# A minibinder along a strand of deacetoxycephalosporin C synthase

The surface our binder covers consists of a β-strand, the largely hydrophobic sheet face beside it, and some neighbouring loops. It belongs to the Fe2OG dioxygenase domain of deacetoxycephalosporin C synthase from Amycolatopsis lactamdurans. The binder, 74 residues long, pairs its second strand with that target strand and lays its second helix across the sheet.

Here is the target: DCEPLLRLRYFPEVPEDRVAEEQPLRMAPHYDLSIVTLIHQTPCANGFVSLQVEVDGSYVDIPAQPGAVLVFCGAVATLVADGAIKAPKHHVAAPGADKRVGSSRTSSVFFLRP

And here is the starting design: MSILKLKRFSKKEFKEILAGSFDVEYAFSDGNKFKIEVDIEDYYDFSEEKLEKIIEILEEAAKEFLEIVNLKEN

Folding the sequences together gives this model.
């Protein structure tokens, strides 16, 4: 019984002088617990792509496209449709050392929740 | 078609983001409501000036998102 949520998130460029243990993923692979998720991303200047979706056992980059919104079905939609609608499994990668400079970006994510 | 207009964040609201308590309710033209959360990943104790610029960046990106969503009805 949650209100719909718009989450605005800024990802700063990780400065070289703050090198700590790197995590390869900012978010582990998951399915959204929404009915529908709408995702807008701004691109990294250095071309790094953080959002990846699992397709046939492999992760595929979903690059930011100006003027576009990505639509994911969530796990609730799969449940309500008795499995006829598939929620994409996805994760969020962190930039490696060679992609830290120019890796700042934003996301605007709208969750329609039950 | 529902049109949503994002409220510009005031300096007061900007400061409340750091406390994790800033929520803004907006309405679609049909009266439904939604909640806004703002998050800055890997916060590094940025200056107030830097944080203001980050909020402006987020506002512009969110405005683009909302414009697209209002057109997607087709």

However plausible they look, all the structures and binding effects here are computed, not measured. We compare each variant with the current lead, initially the starting design, and every edit is in the binder.

## L to Y at 58, E to F at 64

Scoring L to Y at position 58 with E to F at position 64 suggests far poorer binding. Both sit in the second helix. In the current lead, L58 nestles against target L8, R9, Y10 and T106, while E64 touches target H40 and hydrogen-bonds to the backbone of target G67.

The variant has no reliable placement, so we cannot read its contacts. Two aromatic rings may be too bulky here. We keep the starting design.

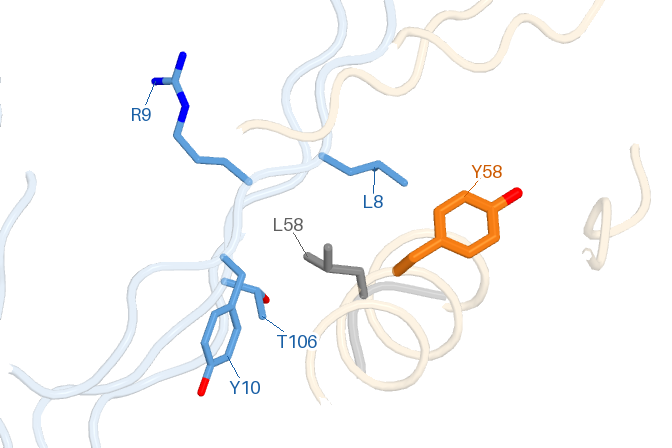
L to Y at position 58, overlaid on the earlier pose, with the old side chain gray, the new one orange, and target L8, R9, Y10 and T106 blue. Only one of the repeated predictions is pictured each time, with dashes for its possible hydrogen bonds; the description keeps to bonds found in a majority of the models.

## E to W at 41, A to Q at 62

With E to W at position 41 and A to Q at position 62, predicted affinity stays about the same. Loop residue 41 gives up a salt bridge to target R9, keeps its backbone hydrogen bond to target Y10, and rests against target F11 and R26. In the helix, Q62 touches target L8 as alanine does. New packing may offset lost charge pairing, and neither edit is kept.

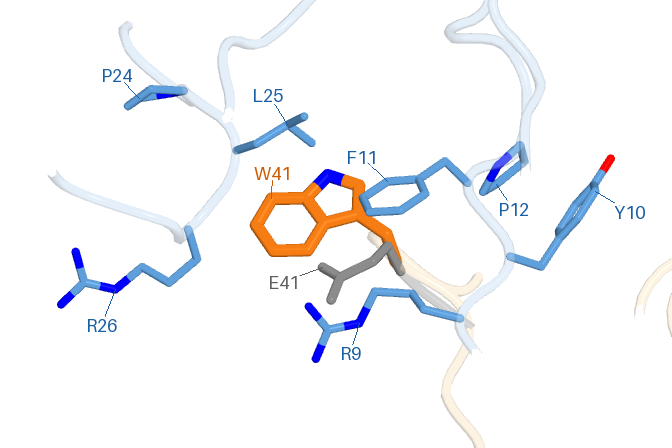
E to W at position 41, with target R9, Y10, F11 and R26.

## L to N at 6, F to V at 34

We can annotate L to N at position 6 plus F to V at position 34 as affinity-enhancing in prediction. Binder position 6, in a loop, has no consistent target contact either way. On the second strand, F34 reaches target P4, L6 and F110, whereas V34 lies against target P4 and L5. Binder Y43 also picks up target P12 and V14.

Valine favors strand geometry and may steady the pairing, though we cannot separate the two edits. Both go into the current lead.

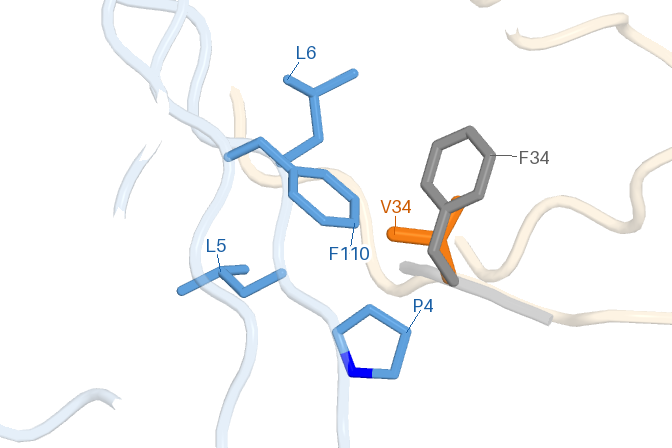
F to V at position 34, with target P4, L5, L6 and F110.

## I to L at 3, E to L at 25

The form with I to L at position 3 and E to L at position 25 is predicted to perform far worse than the current lead. Neither original residue, one in a loop and one in the first strand, holds a steady contact with the target, and the variant cannot be placed with confidence. The contacts do not explain this loss, and we drop both edits.

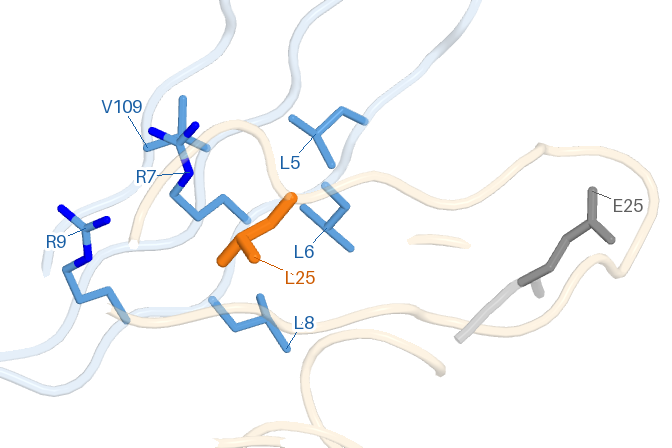
E to L at position 25, overlaid on the earlier pose, with target L5 through R9 and V109.

## V to T at 34, L to A at 58

Scoring V to T at position 34 with L to A at position 58 predicts much weaker binding, and no dependable complex emerges. Threonine would bring a hydroxyl beside the nonpolar target P4 and L5. Alanine would remove most of the side chain that meets target L8 and Y10. Either could be costly, and the current lead stands.

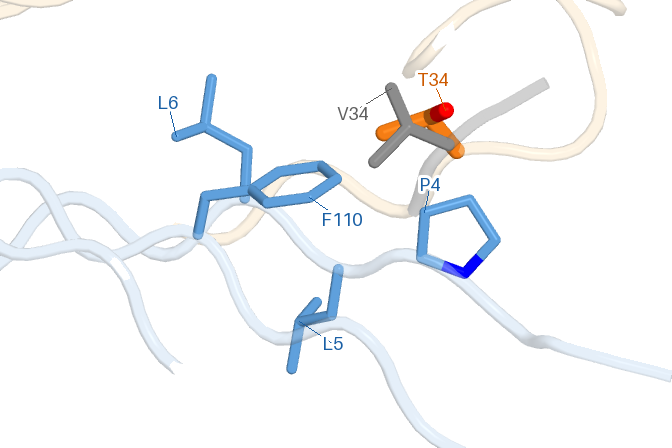
V to T at position 34, with target P4, L5, L6 and F110.

## E to I at 41, F to L at 65

For E to I at position 41 with F to L at position 65, predicted affinity is roughly unchanged. Residue 41 keeps target Y10 and F11 but loses target P12 and its salt bridge, which in the current lead goes to target R26. In the helix, L65 retains target L38, V69, S108 and F110, loses L6 and H40, and adds V109.

Leucine seems a tolerable fit for this hydrophobic patch, although a new salt bridge from binder D42 to target R18 may compensate. We keep neither edit.

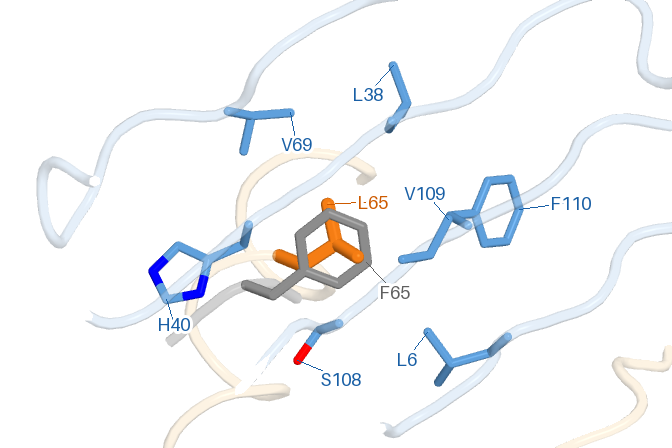
F to L at position 65, with target L6, L38, H40, V69 and F110.

## M to Q at 1, D to E at 39

The computed annotation for M to Q at position 1 with D to E at position 39 is affinity-reducing. Position 1 makes no lasting contact in either form. On the second strand, E39 preserves the backbone bonds to target L8 and Y10 and the salt bridge to target R9, and adds one to target R7.

However, it stops packing against R9, and binder I36 loses target L6. Close fit may matter more than another exposed charge pair. The current lead stays.

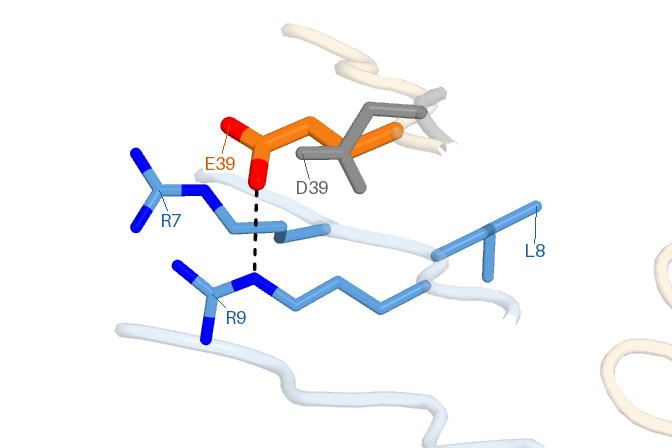
D to E at position 39, with target R7, L8 and R9.

## I to R at 40, L to V at 58

Against the target, the form with I to R at position 40 and L to V at position 58 performs far worse than the current lead in the model. Its placement is uncertain. Both original residues lean on target Y10, from strand and helix respectively. A new charge and a shorter side chain less suited to helices could each disturb that packing, and neither is retained.

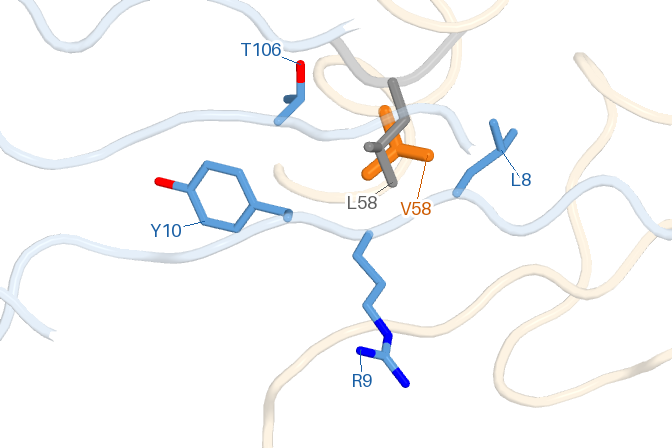
L to V at position 58, with target L8, R9, Y10 and T106.

## I to M at 54, E to R at 64

Scoring I to M at position 54 with E to R at position 64 points to far poorer predicted binding, without a trustworthy pose. In the current lead's helix, I54 touches target Y10, and E64 hydrogen-bonds to target H40 and the G67 backbone. Arginine cannot replace glutamate as an acceptor, and flexible methionine may fit the tyrosine less snugly. We discard both.

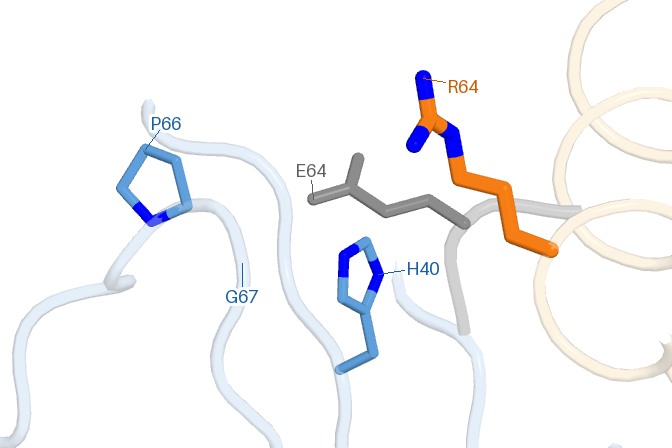
E to R at position 64, overlaid on the earlier pose, with target H40, P66 and G67.

## F to Y at 46, F to I at 65

With F to Y at position 46 and F to I at position 65, predicted affinity falls steeply, and the model settles on no clear arrangement. Tyrosine adds a hydroxyl to the loop residue touching target P12. Isoleucine branches close to the helix backbone and may fill the patch around target L38 and F110 less well than phenylalanine or leucine. Both edits are left behind.

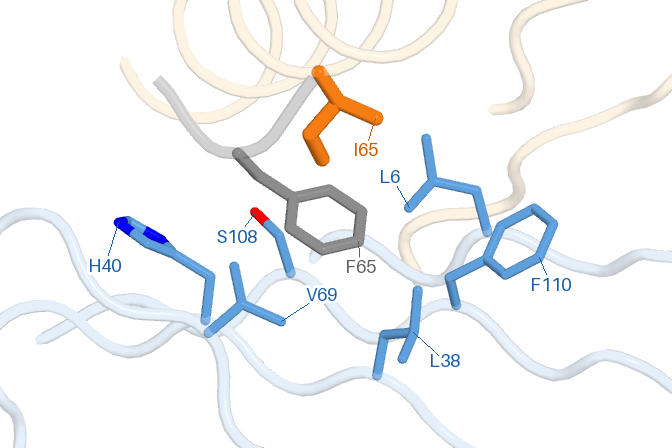
F to I at position 65, overlaid on the earlier pose, with target L6, L38, H40, V69 and F110.

## K to I at 35, L to D at 58

Our prediction marks K to I at position 35 with L to D at position 58 as strongly affinity-reducing. There is no credible complex to inspect. In the current lead, K35 pairs through its backbone with target P4 and L6 and lies against target L5. Aspartate at 58 would probably bury a charge between target L8 and Y10, though the strand edit may also contribute. We keep neither.

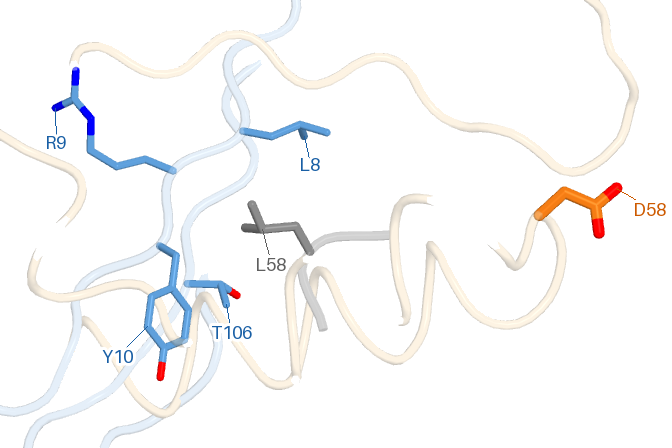
L to D at position 58, overlaid on the earlier pose, with target L8, R9, Y10 and T106.

## K to E at 35, I to L at 57

The form with K to E at position 35 and I to L at position 57 is expected to perform worse than the current lead. E35 preserves the strand contacts and gains a salt bridge to target R113. In the helix, L57 only grazes target Y10, where isoleucine makes firm contact, and elsewhere binder Y43 loses target V14. The added bridge apparently fails to make up for these changes, so the current lead holds.

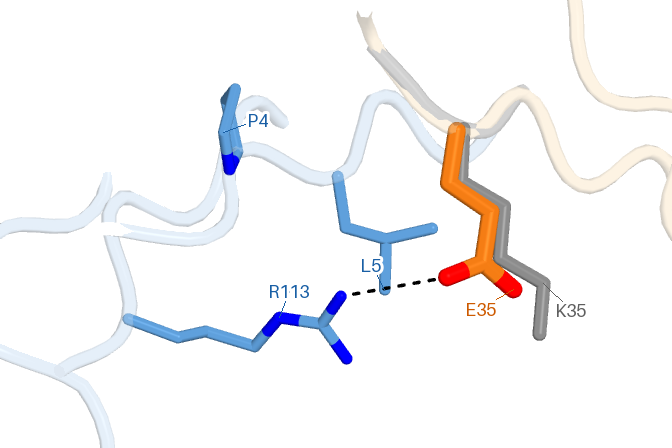
K to E at position 35, with target P4, L5 and R113.

## E to L at 41, Y to P at 43

Scoring E to L at position 41 with Y to P at position 43 predicts better binding. L41 keeps the backbone bond to target Y10 and settles against target F11, R26 and M27, while binder D42 takes over the salt bridge to R26. Proline gives up tyrosine's contacts with target P12, V14, P15, R18 and R26.

Leucine plausibly suits the nonpolar F11 and M27, and proline may stiffen the loop, but the credit belongs to the pair. Both join the current lead.

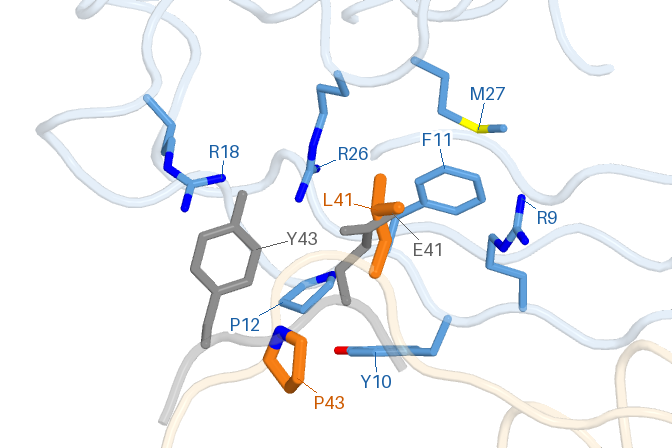
E to L at position 41 and Y to P at position 43, with target Y10, F11, P12, R18, R26 and M27.

## E to L at 25, A to G at 62

For E to L at position 25 with A to G at position 62, predicted affinity drops sharply. Position 25 still has no regular target partner. Alanine's methyl group rests on target L8, whereas glycine merely brushes target L8 and S108, and binder I36 loses L8 too.

Glycine may leave a gap and loosen the helix. Yet the edit at 25 also accompanies an earlier large loss, so it may harm the binder's own fold. Neither is kept.

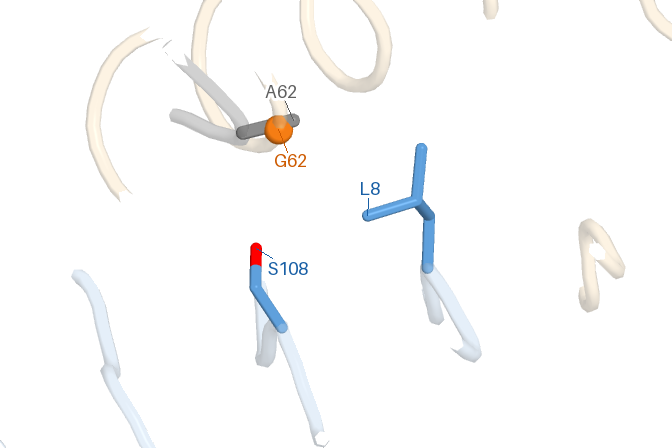
A to G at position 62, with target L8 and S108.

## K to I at 35, E to V at 37

The predicted annotation for K to I at position 35 with E to V at position 37 is strongly affinity-reducing, and the pose is unresolved. Both original strand residues touch target L5, and E37 forms a salt bridge with target R7 that valine cannot make. A preference for strand geometry seems insufficient here, and we stay with the current lead.

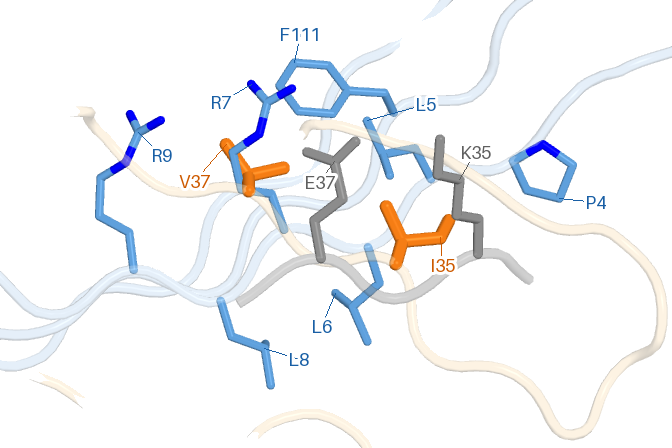
K to I at position 35 and E to V at position 37, overlaid on the earlier pose, with target P4 through R9.

## F to L at 46, F to W at 65

Against the target, the form with F to L at position 46 and F to W at position 65 is modelled as worse than the current lead. L46 lets go of target P12. W65 meets the same target residues as phenylalanine, but binder E64 loses its packing against target H40. The lost loop contact or crowding by the larger ring could be responsible, and we drop both edits.

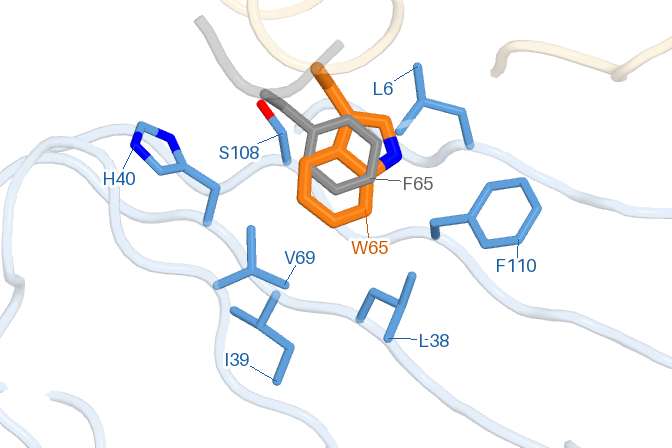
F to W at position 65, with target L6, L38, H40, V69 and F110.

## What this target wants

The best design carries L to N at position 6, F to V at position 34, E to L at position 41 and Y to P at position 43. It is predicted to bind far better than the start, with a confidently modelled interface.

Here is its sequence: MSILKNKRFSKKEFKEILAGSFDVEYAFSDGNKVKIEVDILDPYDFSEEKLEKIIEILEEAAKEFLEIVNLKEN

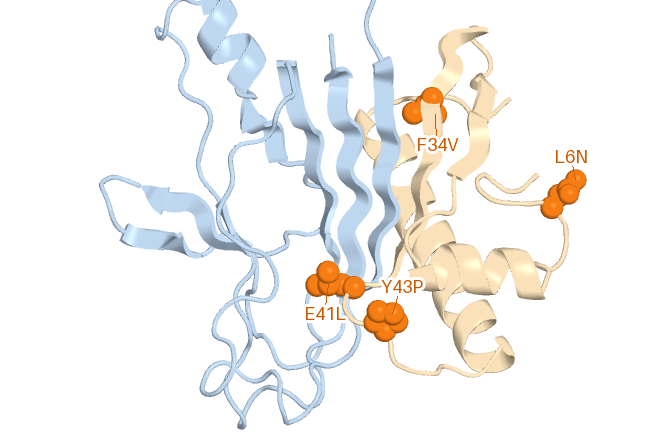
The whole final complex, with the target pale blue, the binder pale orange and the side chains that differ from the start as orange spheres.

Because the edits come in pairs, advice on single positions is inference. The predictions favor backbone pairing from binder positions 35 to 41 along target P4 to Y10, with valine at 34, lysine at 35, and the acids E37 and D39 facing target R7 and R9. In the binder's loop, they favor L41 together with P43, an acid at 42 for target R26, and F46 against target P12.

On the helix, they favor leucine at 58 between target L8 and Y10, isoleucine at 54, alanine at 62, and a hydrogen-bond acceptor at 64. Position 65 suits phenylalanine, or perhaps leucine, against the hydrophobic sheet.

They argue against replacing L58, and against leucine at 25, isoleucine at 35, glycine at 62, and isoleucine or tryptophan at 65. They also favor preserving close packing over adding salt bridges at its expense.